Interviewer: The target is an Spx/MgsR family RNA polymerase-binding regulatory protein from Lactococcus, possibly just one domain of it.

Target sequence: MSDEVIKVYYSVGRKSATVRKLEKWFQMHQMEYQLLTFGSLTQKELLNILYLTDQGFSDIIRSKIKNPSLNKLLNQAIDKYTVPEMLDFLLEHHYLLKSPIAIKDHKLQIGYNEEELRQFIHRERRIVEQRYHFSQ

Starting binder, a 92-residue minibinder: MSDEEILEILKEQLAELVKKHEKKLENLSENADADEVMVIASSFDIKFFKIYRKANPIDKELAEEFSEIAEKMAEKFEKPYEKHEDEEDEDD

Computed backbone of the complex, before any changes:
Amino acid sequence: MSDEVIKVYYSVGRKSATVRKLEKWFQMHQMEYQLLTFGSLTQKELLNILYLTDQGFSDIIRSKIKNPSLNKLLNQAIDKYTVPEMLDFLLEHHYLLKSPIAIKDHKLQIGYNEEELRQFIHRERRIVEQRYHFSQ
Amino acid sequence: MSDEEILEILKEQLAELVKKHEKKLENLSENADADEVMVIASSFDIKFFKIYRKANPIDKELAEEFSEIAEKMAEKFEKPYEKHEDEEDEDD
């Protein structure tokens, strides 16, 4: 797993306005990122994402699914599966995941929130600016 | 089986994957919802990466060509979705 670049996972076939907003935000801040579809996720990567959430699966599973058959499928999985089984289920049905999901190290952003995205800004830029001010 | 023979099989598998999923999109009802498109797109995505992961260790340049084909296919999945609604009213 690349550990130096922000990874942005998204749902293929639905590169939404939210994904485009996130890309523009990273580009505007001159930040490198890698755009990846959910098809590239491994179980280990999804588990790492889950670990970084505040509320577990409810943070990463879509809350508004209009299709009744998909709602039934999801509810049956939630009622029945252990954590490893649920991870495998979501990898097979990744259209059920919220999109996009941005991750680097211990930093996680689900969707777009401008204030929360600031967590990705490299602290070295701010420290260098401060040092330059004091060292002159 | 030689690397060249493996790569040729993978090319054929990708072509068949694209053809099958193009047909699935074509066969969607006029009233198909966004989730029906996303199910088809997700199936393509999962199966594409199975092919990609086999090709990439053998020939990275060919695997990149495979990715370009997948991107063109992803654009086709997005067209029906863009016509139906603004992306802003779904979960993030």

Where is the site?

Designer: It spans the target's S11 to K15 loop, T37 to T42, the basic R62 to N67 loop, L70, and L91 to S99. The binder meets it with its second and third helices and an acidic tail. All structures and binding effects here come from computer prediction, not measurement.

Interviewer: Each round alters the working design, the best binder so far. What does S42P do in the second helix?

Designer: Predicted binding is much weaker, so serine stays. Binder S42 hydrogen-bonds to target H94 and packs against Y95. Proline touches both but loses the hydrogen bond, and binder D35 and V39 lose touch with target L70. Proline also lacks a backbone NH, so it probably distorts the helix.

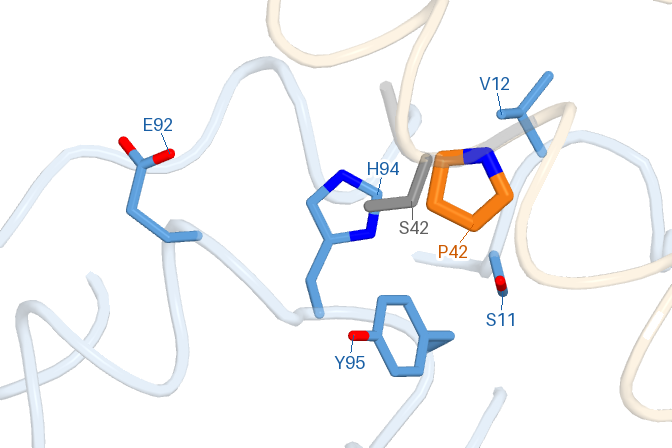
S42P near target H94 and Y95, with the old side chain gray, the new one orange and target residues blue. In every panel, a dashed line is a polar contact in that particular model; a bond that most other predictions lack is treated as absent in the text.

Interviewer: And E87M with D92I, both in the tail?

Designer: Predicted affinity is about the same, and neither is kept. Methionine gives up the glutamate's contact with target A17, while isoleucine rests on target G111 as aspartate does. Binder Y81 also loses its hydrogen bond to target R14, apparently at little cost.

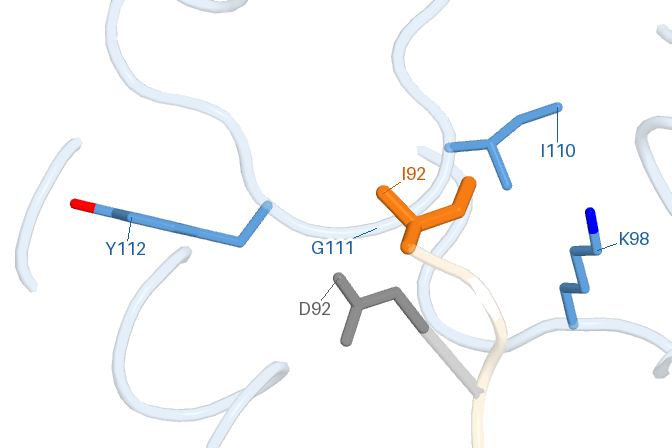
D92I near target K98, G111 and Y112, with the old binder overlaid on the new pose.

Interviewer: What about reversing a charge in the third helix with E78K?

Designer: Predicted binding holds level, so glutamate remains. Binder E78 lies against target G13, whereas lysine only grazes target K15. Binder D89 gains a salt bridge to target R62, with no net benefit.

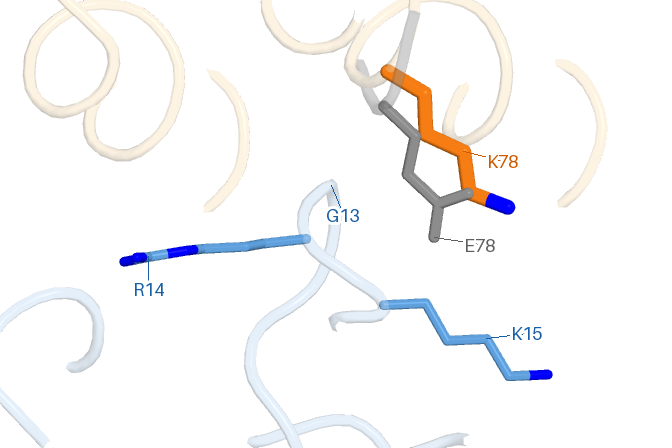
E78K beside target G13, R14 and K15.

Interviewer: How do S42M and F77M fare together?

Designer: They give a poorer predicted binder and are dropped. Binder M42 packs against target H93, H94 and Y95 but lacks serine's hydrogen bond. In the third helix, M77 reaches target V12, where phenylalanine only brushes G13. The added packing may not repay the lost bond, though either substitution could be responsible.

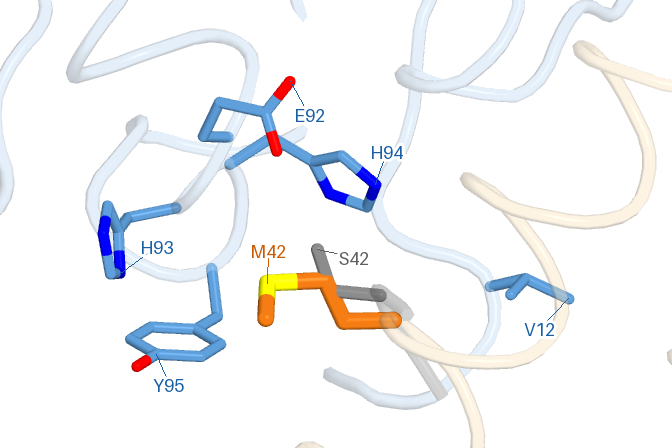
S42M among target H93, H94 and Y95.

Interviewer: Next is F49L in the second helix, with E87V.

Designer: Predicted affinity hardly moves, and the working design stands. Leucine covers target G39 and S40 as phenylalanine does, suggesting that an aromatic ring is optional there. Valine loses the tail's contact with target A17.

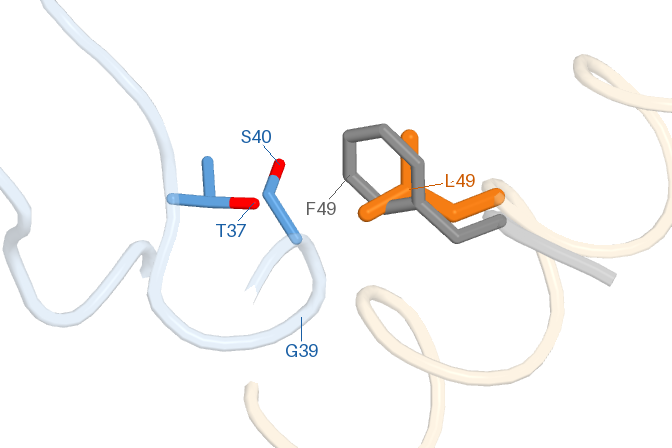
F49L beside target T37, G39 and S40.

Interviewer: What does D92S do at the tip of the tail?

Designer: It is expected neither to help nor to hurt, and is left out. Serine leaves target G111 and only skims S63 and K98. The terminal side chain's charge seems to matter little in this design.

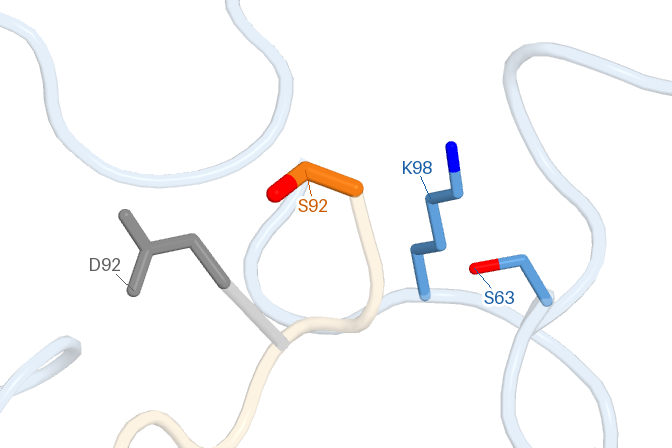
D92S near target S63 and K98, with the old binder overlaid on the new pose.

Interviewer: And a ring there, with D92H?

Designer: Predicted binding is essentially unchanged, so it isn't adopted. Histidine trades target G111 for a glancing contact with Y112, and binder D91 comes away from target R62. That fits a loosely held tail.

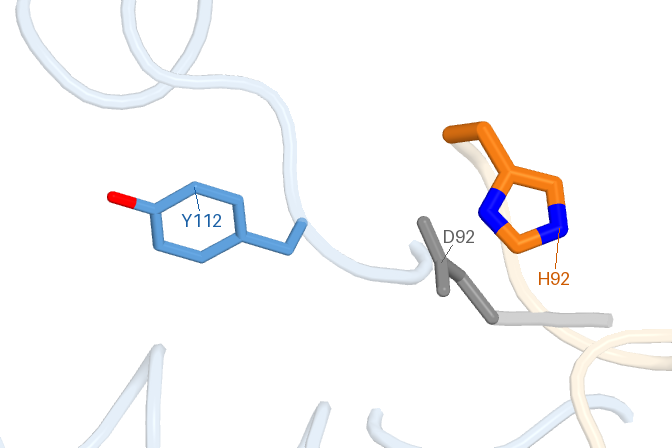
D92H beside target Y112.

Interviewer: What happens with F77R in the third helix?

Designer: Predicted affinity falls, and phenylalanine stays. Neither side chain does more than brush the target, phenylalanine at G13 and arginine at V12 and G13. However, binder M38 loses its packing on target R14, and binder Y81 its hydrogen bond to it. The phenylalanine may support neighbouring binder residues, or a positive charge may be unwelcome near this basic loop.

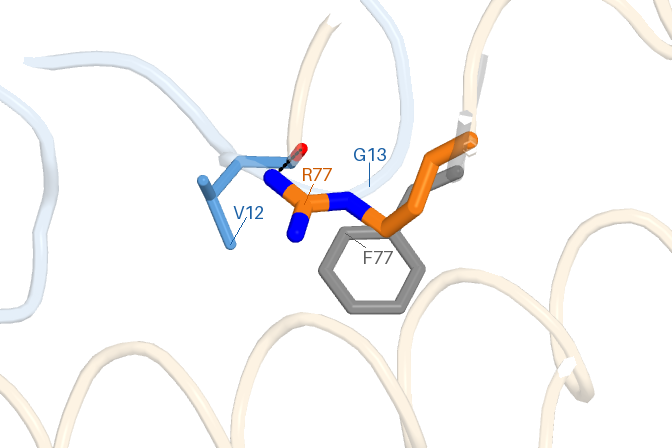
F77R near target V12 and G13.

Interviewer: What about D92N?

Designer: It is an equally good predicted binder, so aspartate remains. The neutral amide lightly touches target S99, G111 and Y112 in place of firmer packing on G111. Binder D91 again leaves target R62 without evident penalty.

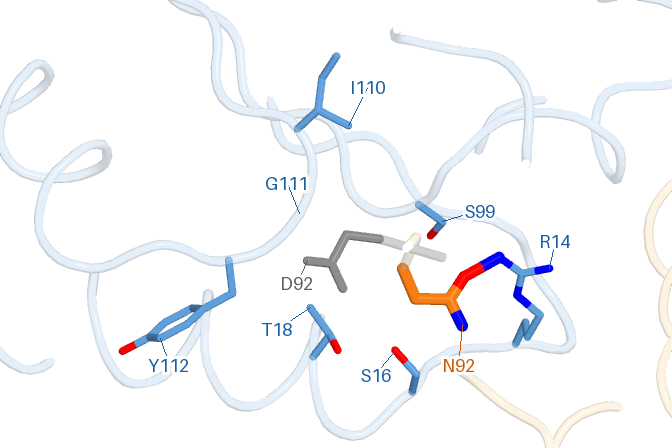
D92N near target S99, G111 and Y112.

Interviewer: And D33E, in the loop before the second helix?

Designer: Predicted affinity stays much as it is, and the substitution isn't kept. Binder D33 hydrogen-bonds to target N67, while the longer glutamate merely grazes it. That bond appears to contribute little.

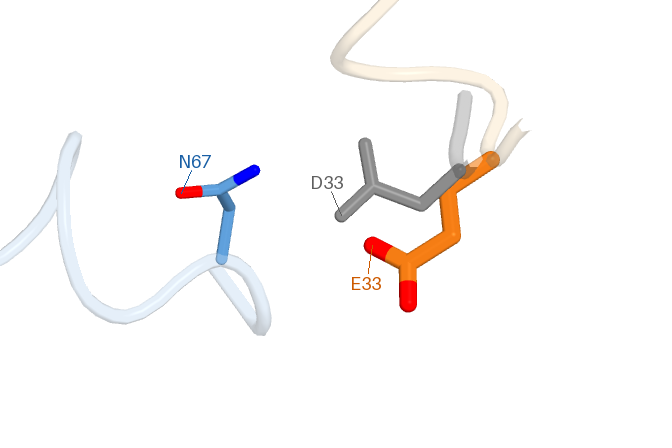
D33E beside target N67.

Interviewer: How does D45E in the second helix do with Y81K in the third?

Designer: Predicted affinity falls sharply, and both are discarded. Binder D45 hydrogen-bonds to target T37, H94 and the backbone of G39. Glutamate keeps the bonds to T37 and G39 but loses the one to H94, perhaps because it is too long. Binder Y81 packs against and hydrogen-bonds to target R14, whereas lysine makes no lasting contact and could be repelled. The Y81 hydrogen bond also disappears in neutral rounds, so lost ring packing or the D45 bond to H94 is the likelier cause.

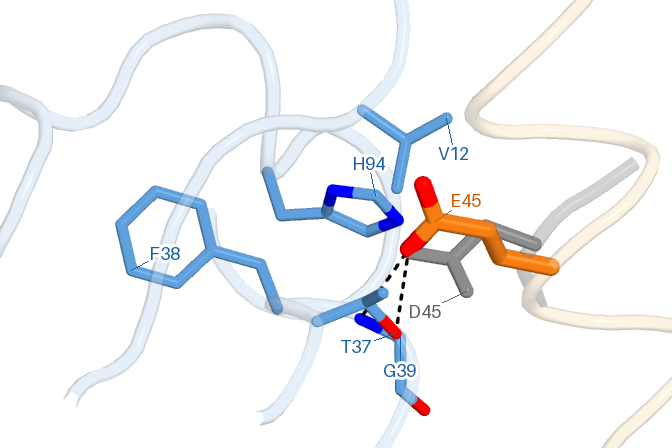
D45E among target V12, T37, G39 and H94.

Interviewer: What about S42D and I46M, a helical turn apart?

Designer: The pair is expected to hurt, so it is set aside. Binder D42 hydrogen-bonds to target S11 and the backbones of V12, G13 and Y95, while M46 packs on target E92 and H94 as isoleucine does. Yet neither position 42 nor binder D45 now hydrogen-bonds to H94. Those bonds may be worth more than the new ones, although methionine could share the blame.

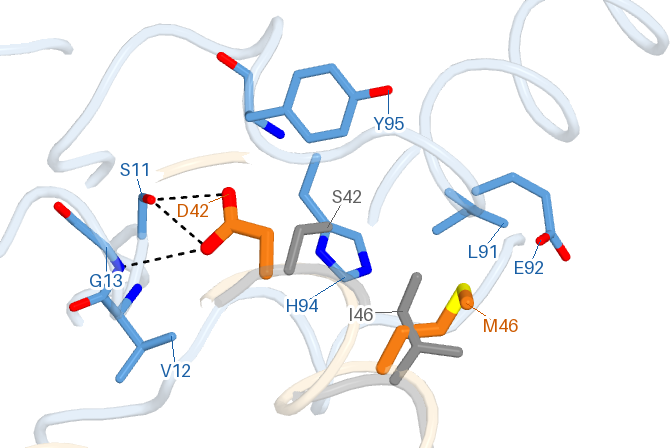
S42D and I46M near target S11, V12, E92, H94 and Y95.

Interviewer: What does D33S do?

Designer: Predicted binding is no stronger or weaker, and the working design stands. Serine makes no persistent contact with the target. As with glutamate, losing the bond to target N67 seems harmless.

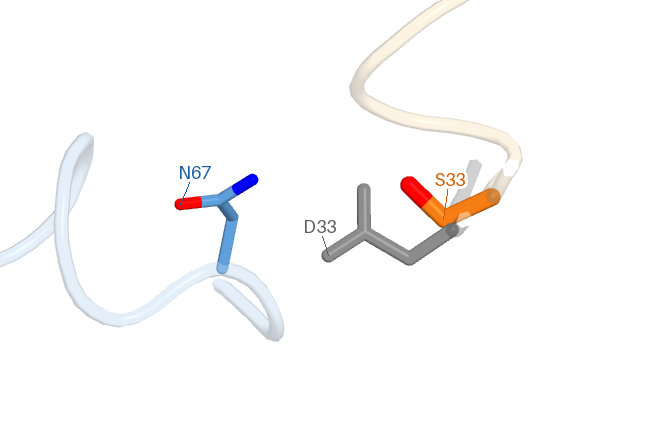
D33S near target N67.

Interviewer: And P80M in the third helix?

Designer: Predicted binding is stronger, and this becomes the working design. Neither side chain has a stable contact with the target. Elsewhere, binder D33 gains packing on target N67 and binder D86 a salt bridge to target K66, while binder M38 leaves target Y95. The contacts don't clearly explain the gain. Replacing proline may let the helix form more regularly.

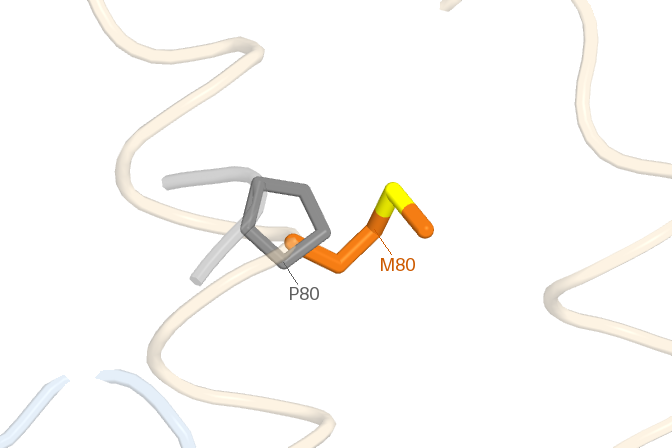
P80M, with no target residue close enough to be drawn.

Interviewer: On that design, what about A41L in the second helix and E90L in the tail?

Designer: Predicted binding is weaker, so neither is kept. Binder L41 packs on target V12 as alanine does, and position 90 has no regular contact before or after. The newly gained contacts with target N67 and K66 disappear. Removing a negative charge near a basic surface may contribute, but the substitutions aren't separated.

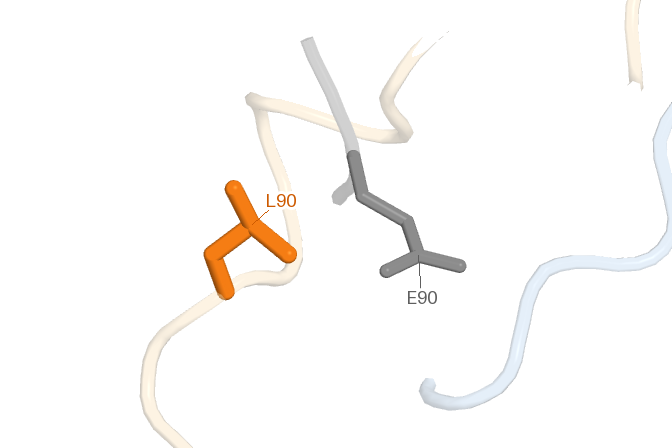
E90L, with the old binder overlaid on the new pose and no target residue close enough to be drawn.

Interviewer: How about M38L with A41Y, both in the second helix?

Designer: Predicted affinity rises, and both join P80M in the working design. Binder M38 lies against target S11, G13 and R14, whereas leucine packs on target Y95. Tyrosine keeps alanine's contact with target V12 but offers a broader surface. Binder A74 also reaches V12 as D45 leaves it, and the tail gains a backbone hydrogen bond to target K15 and packing on K98. A better nonpolar fit around V12 and Y95 is plausible, though neither substitution can be credited alone.

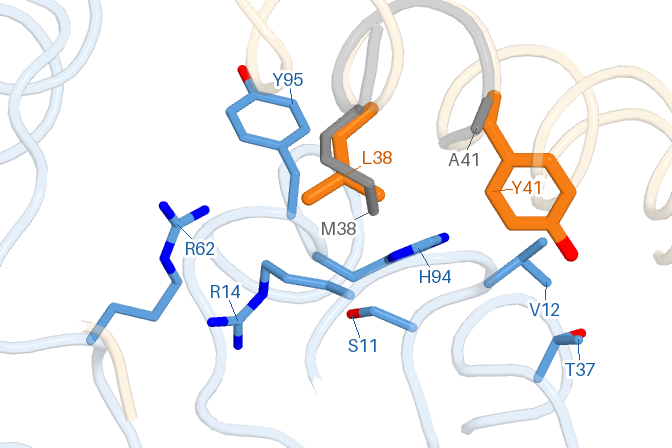
M38L and A41Y near target V12, R14 and Y95.

Interviewer: And V39Y in the second helix, with D92Y?

Designer: That is a poorer predicted binder, and it isn't carried forward. Binder V39 packs on target L70 and Y95. Tyrosine keeps only Y95, and binder D35 loses L70 too. In this working design, binder D92 forms a salt bridge with target K98 and hydrogen bonds with S63 and the S99 backbone. Tyrosine gives those up and shifts toward target R14, T18, G111 and Y112. Earlier substitutions at 92 are neutral, which points toward bulk at 39, but they come before the tail makes these bonds.

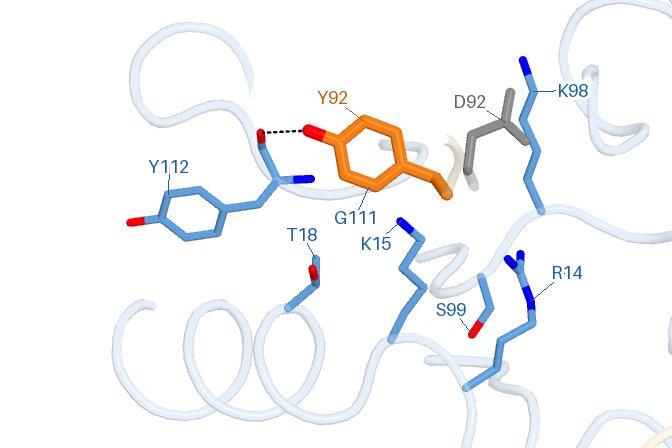
D92Y among target R14, T18, K98, G111 and Y112.

Interviewer: Which design comes out best overall?

Designer: The one carrying M38L, A41Y and P80M. Its predicted binding is much stronger than the starting binder's, and its interface is modelled with confidence.

Final sequence: MSDEEILEILKEQLAELVKKHEKKLENLSENADADEVLVIYSSFDIKFFKIYRKANPIDKELAEEFSEIAEKMAEKFEKMYEKHEDEEDEDD

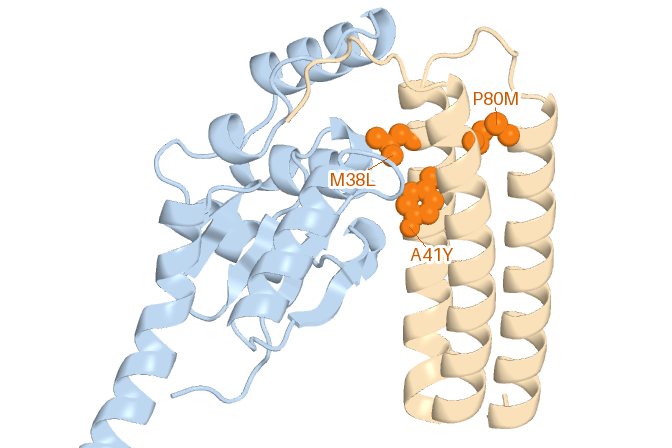
The whole final complex, with the target pale blue, the binder pale orange and the side chains that differ from the start as orange spheres.

Interviewer: So what does this target want from a binder?

Designer: The predictions favor an unbroken second helix with short polar side chains at its centre: S42 bonding to target H94, and D45 to target T37, G39 and H94. Around them they favor nonpolar packing, with binder L38 and a compact V39 on target Y95, V39 also on L70, Y41 on V12, and I46 on E92 and H94. Phenylalanine or leucine at 49 covers target G39 and S40.

In the third helix they favor F77, methionine over proline at 80, and Y81 against target R14. Binder D35 and the acidic tail complement the target's basic residues, though positions 33, 78, 87 and 92 tolerate change in the starting design.

The clearest things to avoid are proline at 42 and arginine at 77. On the less certain evidence of paired substitutions, the predictions also disfavor giving up the hydrogen bonds to target H94, placing lysine at 81, or adding bulk at 39.